The starting design is a nanobody modelled against a polymerase nucleotidyl transferase domain-containing protein from Polyporales fungi. All structures here are predicted, and binding outcomes are computed from them rather than measured. Residues are numbered sequentially along each chain, not by an antibody scheme.

Target: MTRSPTYAEICEVADKAVSIFSDNGYESCLFGSTACALYGVSRCPNDVDLVVLVDEDTEYLKRLLTEENENFYLVRSRNRNANYEVLWYELPPTRRGGSRECKVDILIPGGDLGIPDIPHSYIKRRNGLPVIPPLPLLLMKLQGWTDHRNSSRRDFQEKQYVDVEDIEEMLTIVCNTGTHINSRSLTWLPDDFVSAAQEHVYEYVEEFPQSAMEWEALGFESQELPPKVYKRNPSQKVPITDRRTQLPHGNM

Starting design: QVQLVESGGGSVQPGGSLRLSCVVSGYTFGIYPIGWFRQVPGKGLEWVSGIFISSGSTYYADSVKGRFTISQDNAKNTVYLQMNSLKPEDTAMYYCAAKDTGYSGYVVTDYWGKGTQVTVSS

Co-folded model of the target and the binder:
């Protein structure tokens, strides 16, 4: 057994953070891998990912947590030019006395990630915790996959493979709910968020054609029309015998 | 081990019809969507049509809507693709594929058949 948080510990840390924000008049909900796990994705998250639904400085929100519970603490970023600190929660030590901690990511709507501002009436609950609705969550995971895949940093590029595992499970979960991007419960999503998601779907289906029908079931077009005309020689980019695009599978 | 076997390919004139079959054997818990894909040599894999076995819901790529119909016979563990009004651009190797969520219901594995050739020419 590792120093990593257990699922129960992740839920406890999330509950403490949400409760402190609620007591201070802030509404919040879980997103990222924490929310995926609450919807039933098999991978246990290492972090608590929380969006606070307010236009406030995230550094202030982190300090609020540290003031209300001594187990929350801040660590200066290793990046000397960064103007932010990393929020952690101290966990009970291992049986051998080793220190344990859980990273807590605090975000607000908008920003570089383009997190949509979620109306109160559409926040979902899982295990008593507030979570982003499942289809927007899936679309944010898809955005994350696209960002990691296209990053210049190799450590970020390596995250795309974990993203695919989460997306495959989330696709199944979301499809089983019967939700659709045009559902009335999702009309609050900004048009540019949905348009960007459609572009990410095109890229994902090109890499993973097996997923096409699930995206169609959710209301997305799986193939861009009219068909794209490549500027480069397709045989040099997609060889006649390319095993990834032909068979036997795109994931393993 | 899940296995998929396609059949029903062949040669046909433009405007003709063919019916493809995909027989699923070695079923494990969690087989969910089954889809048809096609590939022309030297080109990428193109999704054609799919069916969610549990709900019976069907989906089609724009290039085949109104001409192709996917259906299932659960008693025979078979999915069919009825292809009507065939065009030369429908010429391809056709594959069926299934998504299996495994014993936990969340671990996803894709299974592919070996394919069946469809040729549409004068």
């Amino acid at each position: 057994m590792t120093r990593s948080p257990t699922y129960a510990e992740i839920c406890e840390v999330a509950d403490k953070a949400v409760s402190i924000f609620s007591d201070n008049g802030y509404e919040s909900c879980l997103f990222g891998s924490t929310a995926c796990a609450l919807y039933g994705v098999s991978r246990c998250p290492n972090d608590v990912d929380l969006v606070v639904l307010v236009d406030e400085d995230t550094e202030y929100l982190k300090r609020l947590l540290t003031e209300e519970n001594e187990n929350f603490y801040l660590v200066r970023s290793r990046n000397r030019n960064a103007n932010y600190e990393v929020l952690w929660y101290e966990l009970p030590p291992t049986r051998r006395g080793g220190s344990r901690e859980c990273k807590v990511d605090i975000l607000i709507p908008g920003g570089d990630l383009g997190i949509p501002d979620i109306p109160h009436s559409y926040i979902k609950r899982r295990n008593g915790l507030p979570v982003i609705p499942p289809l927007p969550l899936l679309l944010m995971k898809l955005q994350g996959w696209t960002d990691h895949r296209n990053s210049s940093r190799r450590d970020f590029q390596e995250k795309q493979y974990v993203d695919v595992e989460d997306i495959e499970e989330m696709l199944t979960i979301v499809c089983n709910t019967g939700t659709h991007i045009n559902s009335r419960s999702l009309t609050w999503l900004p048009d540019d968020f949905v348009s960007a998601a459609q572009e990410h779907v095109y890229e994902y289906v090109e890499e993973f054609p097996q997923s096409a029908m699930e995206w169609e079931a959710l209301g997305f077009e799986s193939q861009e029309l009219p068909p794209k005309v490549y500027k480069r020689n397709p045989s040099q980019k997609v060889p006649i015998t390319d095993r990834r695009t032909q068979l036997p599978h795109g994931n393993m | 081990q899940v296995q998929l076997v396609e059949s029903g390919g062949g040669s046909v004139q433009p405007g003709g019809s063919l019916r493809l079959s995909c027989v699923v054997s070695g079923y494990t818990f969690g087989i969910y969507p089954i889809g048809w894909f096609r590939q022309v040599p030297g080109k990428g894999l193109e999704w054609v049509s799919g069916i969610f076995i549990s709900s019976g819901s069907t989906y089609y790529a724009d290039s085949v809507k109104g001409r192709f119909t996917i259906s299932q016979d659960n008693a025979k563990n078979t999915v069919y693709l009825q292809m009507n009004s065939l065009k030369p651009e429908d010429t391809a190797m056709y594959y069926c594929a299934a998504k299996d969520t495994g014993y936990s219901g969340y671990v996803v594995t894709d299974y592919w058949g070996k394919g069946t050739q469809v040729t549409v020419s004068s």

The binder sits mainly across two helical stretches of the target. Along the first, binder Tyr32 hydrogen-bonds to target Asn176, Tyr106 lies against Ile173 and the loop residue Gly40, and Asp110 is near the like-charged Glu168. Along the second, binder Pro33, Trp47, Phe52 and Tyr59 gather around the target surface from Ala212 to Ala217, while Lys99 forms a salt bridge with Glu214. The binder's framework residues Phe37 and Leu45 cover target Gln210 and Pro209. Each variant is built on the running best, initially this design, and compared with it.

Tyr106Phe against the running best is a tie in predicted binding. This CDR3 substitution removes only a hydroxyl, but the pose shifts, and the ring that lay against target Gly40 and Ile173 now only grazes Gly40 and Glu169. The original contacts appear to contribute little, and the starting design is kept.

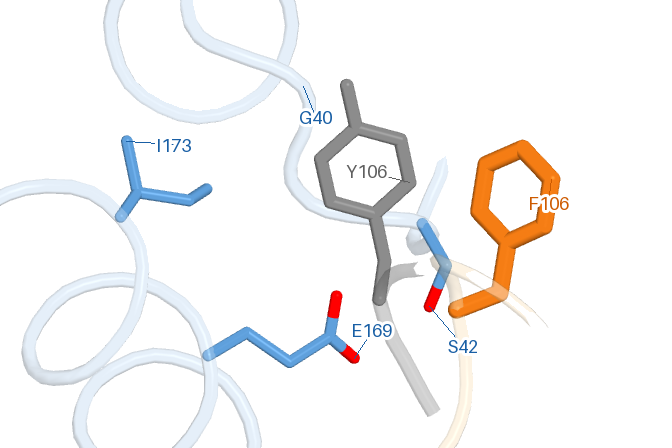
Tyr106Phe is shown near target Gly40, Ser42, Glu169 and Ile173, with the old side chain gray, the new one orange and target residues blue, as in the other close-ups. These views use one predicted model apiece and draw its polar contacts as dashes; the text counts only contacts that most of the models share.

Tyr32Trp with Phe52Leu makes predicted binding much weaker, and the complex cannot be modelled reliably. In CDR1, tryptophan replaces the phenol that hydrogen-bonded to target Asn176 with a bulkier ring system. In CDR2, leucine removes the flat ring that covered target Met213, Glu214 and Ala217. Either change could be responsible, and neither is kept.

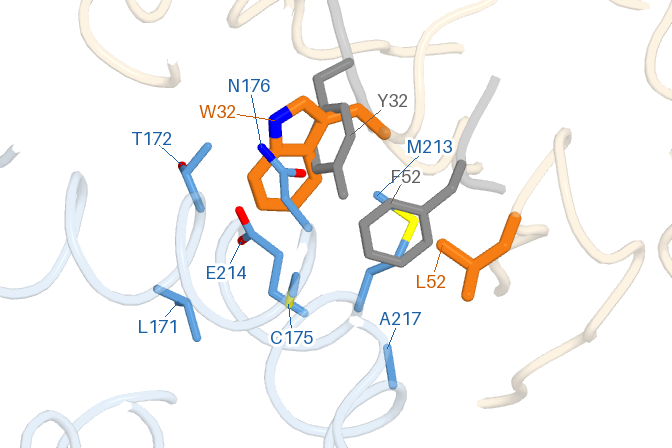
Tyr32Trp and Phe52Leu are shown with target Thr172, Asn176, Met213, Glu214 and Ala217.

In this model, Phe52Asn with Val108Phe appears to leave the binder far worse at binding the target, with no dependable placement. Asparagine is small and polar, probably a poor cover for target Met213 and Ala217. In CDR3, phenylalanine adds bulk where valine only brushed target Glu168, Glu169 and Thr172. The effects cannot be separated, and the pair is dropped.

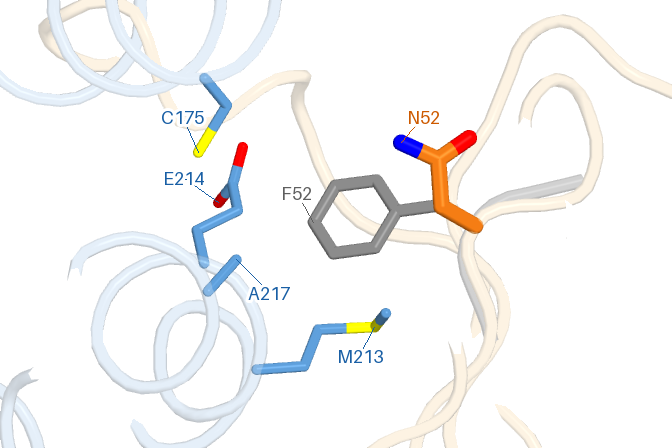
Phe52Asn is shown near target Met213, Glu214 and Ala217, with the variant laid onto the earlier pose.

With Pro33Phe and Val108Asn in place, the binder is expected to bind much more weakly, and its position becomes uncertain. Pro33, in CDR1, rested against target Met213, where a rigid aromatic ring may not fit. Asparagine at binder position 108 also makes a lightly contacting nonpolar residue polar. Neither can be singled out, and the starting design stands.

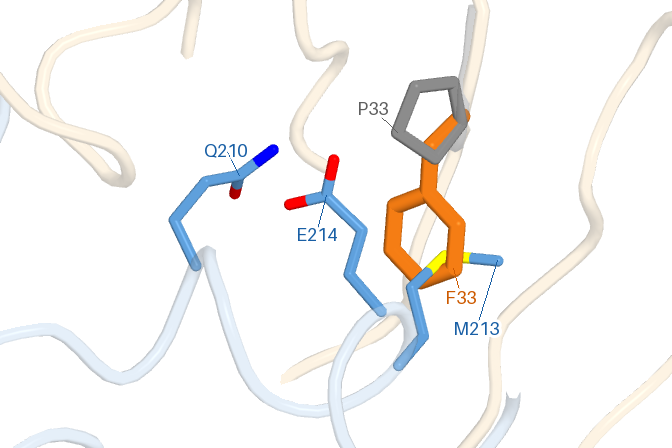
Pro33Phe is shown near target Gln210, Met213 and Glu214, with the variant laid onto the earlier pose.

Tyr106Ile against the running best gives the variant the advantage in predicted binding. Tyrosine lay against target Gly40 and Ile173, whereas isoleucine makes only light contact with Glu169, so the contacts do not explain the gain. Since phenylalanine tied, a smaller, branched side chain may suit this part of CDR3 better than a ring. The variant becomes the running best.

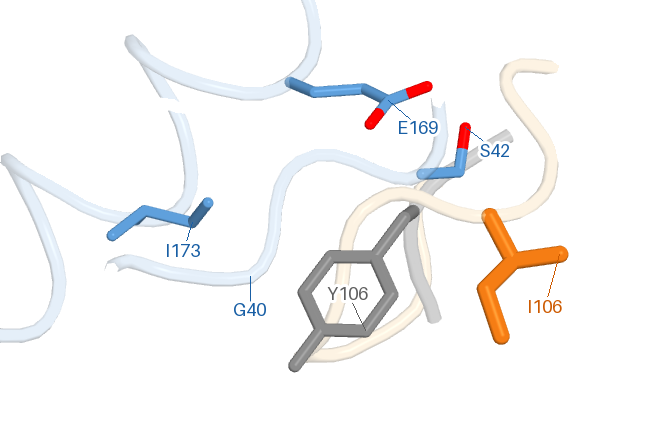
Tyr106Ile is shown with target Gly40, Ser42, Glu169 and Ile173.

Tyr59Asp makes predicted binding much weaker and leaves the binding mode unresolved. The CDR2 tyrosine spread across target Met213, Glu216 and Ala217. Aspartate gives up that broad surface and brings a negative charge toward Glu216, so lost packing and repulsion are both plausible causes. Tyr59 is retained.

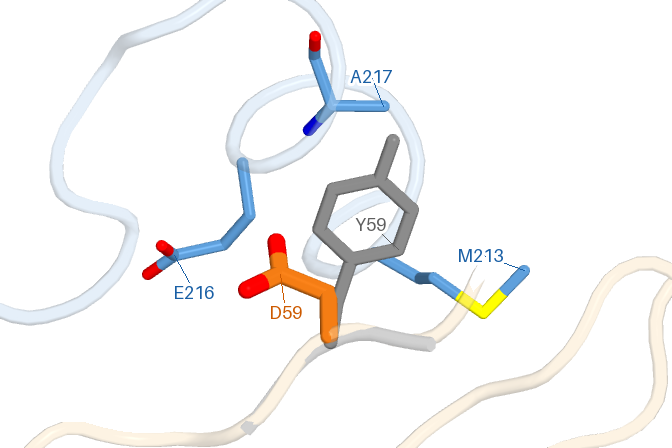
Tyr59Asp is shown near target Met213, Glu216 and Ala217, with the variant laid onto the earlier pose.

In this model, Pro33Lys appears to leave the binder far better at binding the target. Proline contacted only target Met213. Lysine keeps that contact, lies along Glu214 and forms a salt bridge with it, and hydrogen-bonds to the backbone of Gln210. Its long carbon chain and charged tip probably suit a site where nonpolar and acidic residues adjoin. The pose shifts, setting binder Tyr32 against target Thr172 but also returning binder Asp110 to the vicinity of Glu168. Lys33 joins Ile106 in the running best.

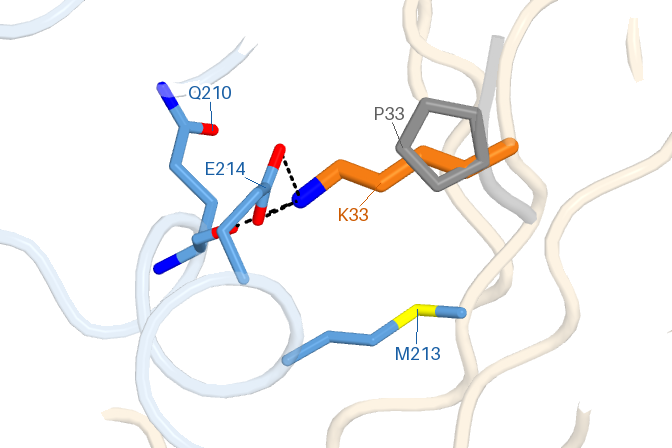
Pro33Lys is shown with target Gln210, Met213 and Glu214.

With Tyr32Arg in place, the binder is expected to bind far more weakly, and no reliable complex emerges. The tyrosine ring had been resting on target Thr172, and a flexible, charged side chain is probably a poor replacement on that neutral surface. A positive charge is thus not favored at every position in CDR1, and Tyr32 stays.

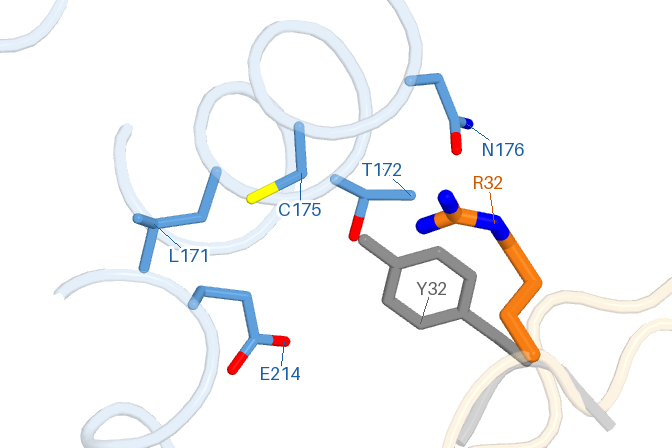
Tyr32Arg is shown near target Thr172, Asn176 and Glu214, with the variant laid onto the earlier pose.

Lys99Gln against the running best is roughly even in predicted binding. The CDR3 lysine formed a salt bridge with target Glu214, while the neutral glutamine, in a shifted pose, only skims Thr172 and Glu214. That bridge seems dispensable here, perhaps because binder Lys33 can pair with the same glutamate. The running best keeps Lys99.

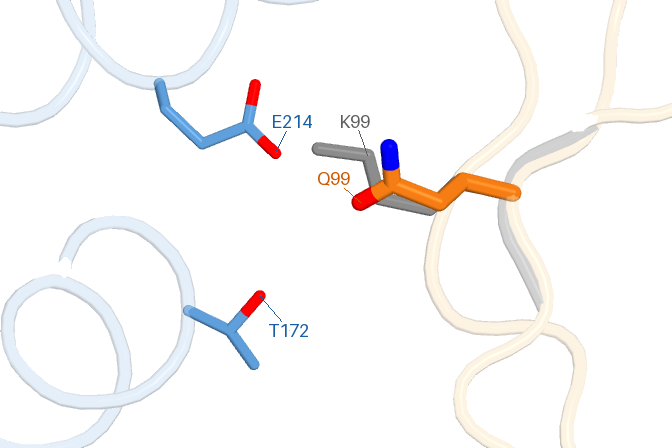
Lys99Gln is shown with target Thr172 and Glu214, with the old binder laid onto the new pose.

Tyr32Leu with Tyr59Trp makes predicted binding much weaker, with no convincing placement on the target. Leucine removes the ring that rested on target Thr172, and tryptophan enlarges the one covering Met213, Glu216 and Ala217. Lost contact at the first site or crowding at the second could account for the result. Both tyrosines are retained.

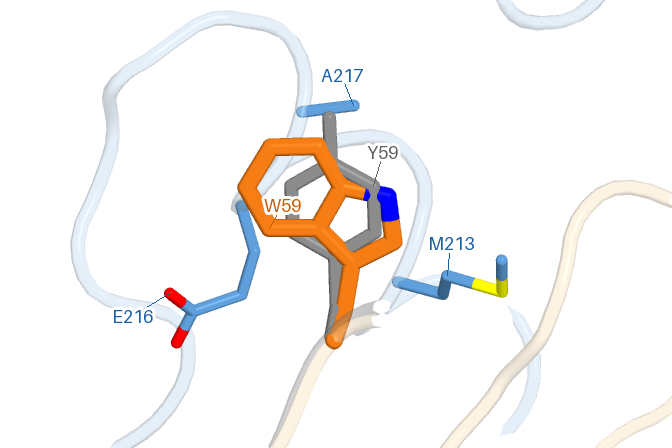
Tyr59Trp is shown near target Met213, Glu216 and Ala217, with the variant laid onto the earlier pose.

In this model, Tyr32Phe with Lys99Ile appears to leave the binder far worse at binding the target, and the pose is no longer dependable. Phenylalanine keeps a ring for target Thr172 but lacks the hydroxyl. Isoleucine replaces a salt-bridge partner of target Glu214 with a nonpolar group. Because glutamine was tolerated there, lost charge alone is an unlikely explanation. The missing hydroxyl or the branched, nonpolar isoleucine may matter more, and neither change is kept.

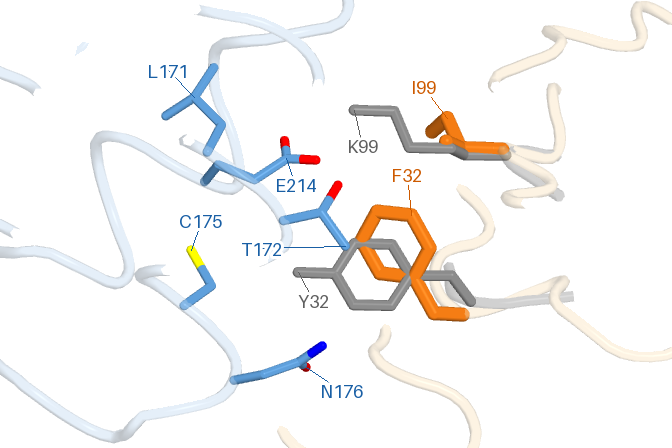
Tyr32Phe and Lys99Ile are shown near target Thr172, Asn176 and Glu214, with the variant laid onto the earlier pose.

With Val107Leu and Asp110Tyr in place, the binder is expected to bind better. In CDR3, Val107 had no consistent target contact, and leucine only brushes Ser42 and Glu169. Asp110 was close to the like-charged target Glu168, whereas tyrosine hydrogen-bonds to it and lies against Gln210 and Thr245. Elsewhere, binder Tyr32 regains its hydrogen bond to Asn176, and binder Lys99 gains a salt bridge with Glu168 and a hydrogen bond to its backbone. Relief of repulsion is a plausible reason for the gain, but neither substitution is tested alone. Both enter the running best.

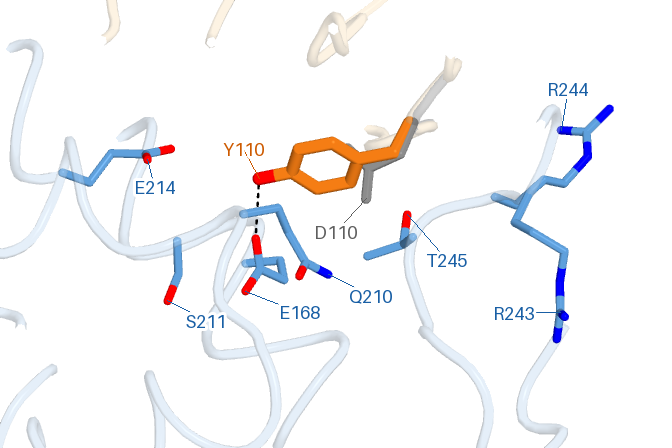
Asp110Tyr is shown with target Glu168, Gln210 and Thr245, with the old binder laid onto the new pose.

Tyr110Lys against the running best gives the running best a large advantage in predicted binding, and the variant cannot be placed reliably. Lysine could in principle pair with target Glu168, but it forfeits the ring that lay against Gln210 and Thr245, and it may be repelled by nearby target Arg243 and Arg244. A neutral side chain that both packs and hydrogen-bonds seems to suit this site better than either charge. Tyr110 stays.

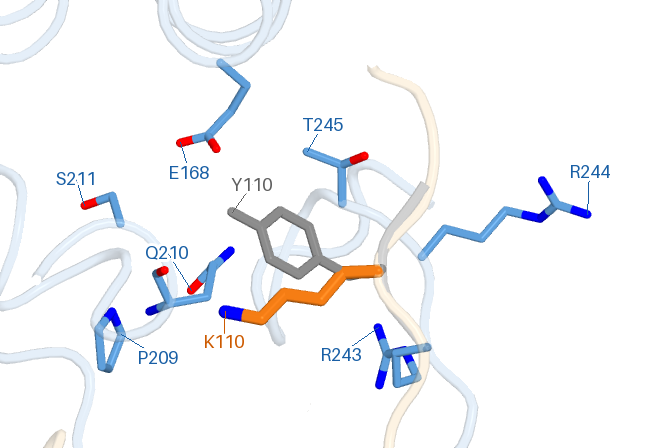
Tyr110Lys is shown near target Glu168, Gln210, Arg243, Arg244 and Thr245, with the variant laid onto the earlier pose.

Tyr32Leu with Val108Leu makes predicted binding much weaker. Tyr32 had engaged target Thr172 and Asn176, and Val108 had settled against Glu168 and Glu169. In the shifted pose, neither leucine keeps a consistent contact, and binder Lys99 loses its backbone hydrogen bond to Glu168 and its salt bridges with Glu168 and Glu214. The disruption extends beyond the substituted sites, and the pair is dropped.

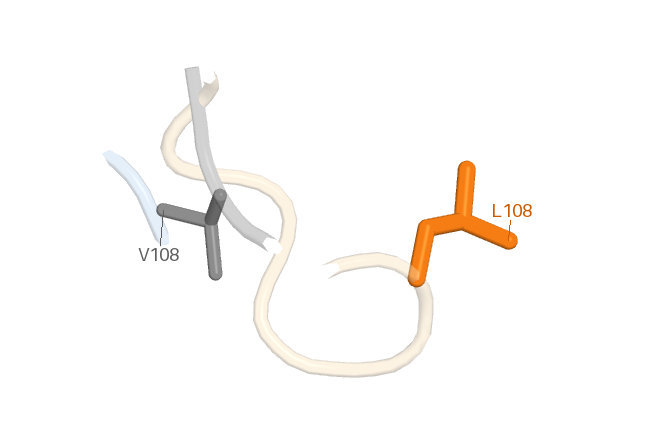
Val108Leu is shown with the old binder laid onto the new pose and no target residue close enough to be drawn.

In this model, Tyr32Leu alone appears to leave the binder far worse at binding the target. Tyrosine lay against target Thr172 and hydrogen-bonded to Asn176, while the shorter, nonpolar leucine only grazes them. Binder Lys99 also loses its salt bridge with Glu168, suggesting that Tyr32 helps hold the binder against this helix. This substitution could account for the losses in both pairs containing it, leaving Tyr59Trp and Val108Leu unresolved. Tyr32 is kept.

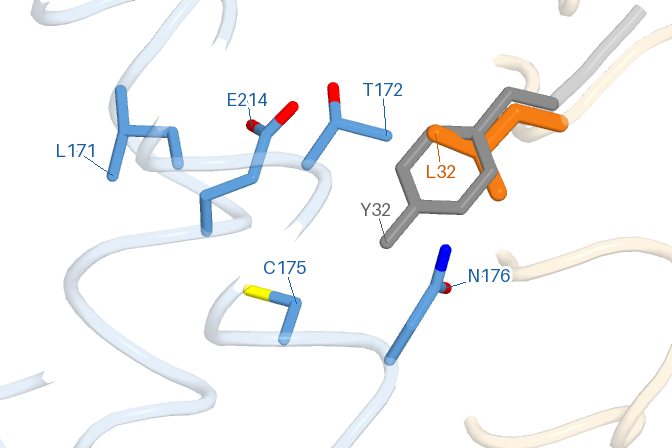
Tyr32Leu is shown with target Leu171, Thr172, Cys175, Asn176 and Glu214.

With Phe52Tyr in place, the binder is expected to bind much more weakly, and the model finds no reliable arrangement. Phenylalanine fitted against target Met213, Glu214 and Ala217, and the only addition is a hydroxyl. The site may lack room for that group, or may bury it without a hydrogen-bond partner. Phe52 is retained.

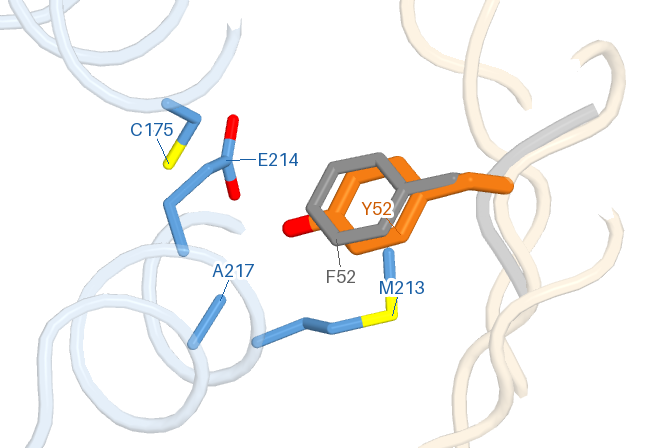
Phe52Tyr is shown near target Cys175, Met213, Glu214 and Ala217, with the variant laid onto the earlier pose.

The best design overall carries Pro33Lys, Tyr106Ile, Val107Leu and Asp110Tyr. Its interface is modelled with confidence, and its predicted binding is far better than that of the starting design.

Final design: QVQLVESGGGSVQPGGSLRLSCVVSGYTFGIYKIGWFRQVPGKGLEWVSGIFISSGSTYYADSVKGRFTISQDNAKNTVYLQMNSLKPEDTAMYYCAAKDTGYSGILVTYYWGKGTQVTVSS

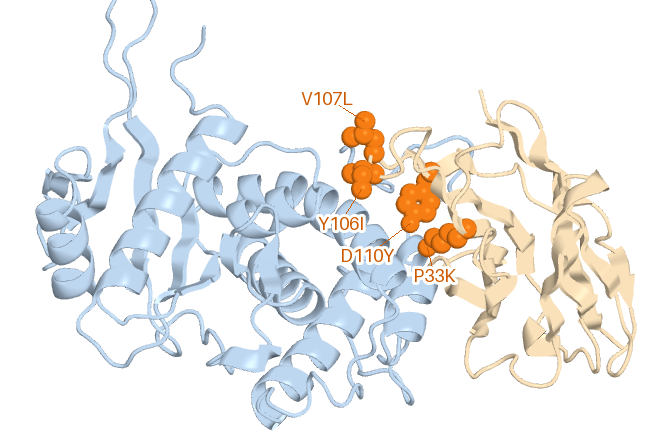
The final complex is shown with the target pale blue, the binder pale orange and the side chains that differ from the start as orange spheres.

The predictions favor a binder that holds both helical stretches. On the target helix carrying Met213, they favor lysine at binder position 33 to reach Glu214 and the Gln210 backbone, phenylalanine at 52, and tyrosine at 59. The framework residues Phe37, Leu45, Trp47 and Trp112 add nonpolar packing around this helix and adjacent loops, although none was varied.

On the other helix, the predictions favor tyrosine at binder position 32 for target Thr172 and Asn176, and every variant replacing it, alone or in a pair, fares much worse. Tyrosine at 110, introduced together with Leu107, links target Glu168 to Gln210 and Thr245. Isoleucine is preferred to a ring at 106 and ends up against target Glu169 and Ile173, with binder Val108 beside Glu168 and Glu169. Lys99 bridges target Glu168 and Glu214 in the final model, though glutamine was tolerated before the Glu168 contact formed.

The predictions disfavor leucine or arginine at binder position 32, an added hydroxyl at 52, aspartate at 59 and lysine at 110. On this acidic surface, positive charge is favored where it can pair with a carboxylate, but not at the cost of a well-seated aromatic ring.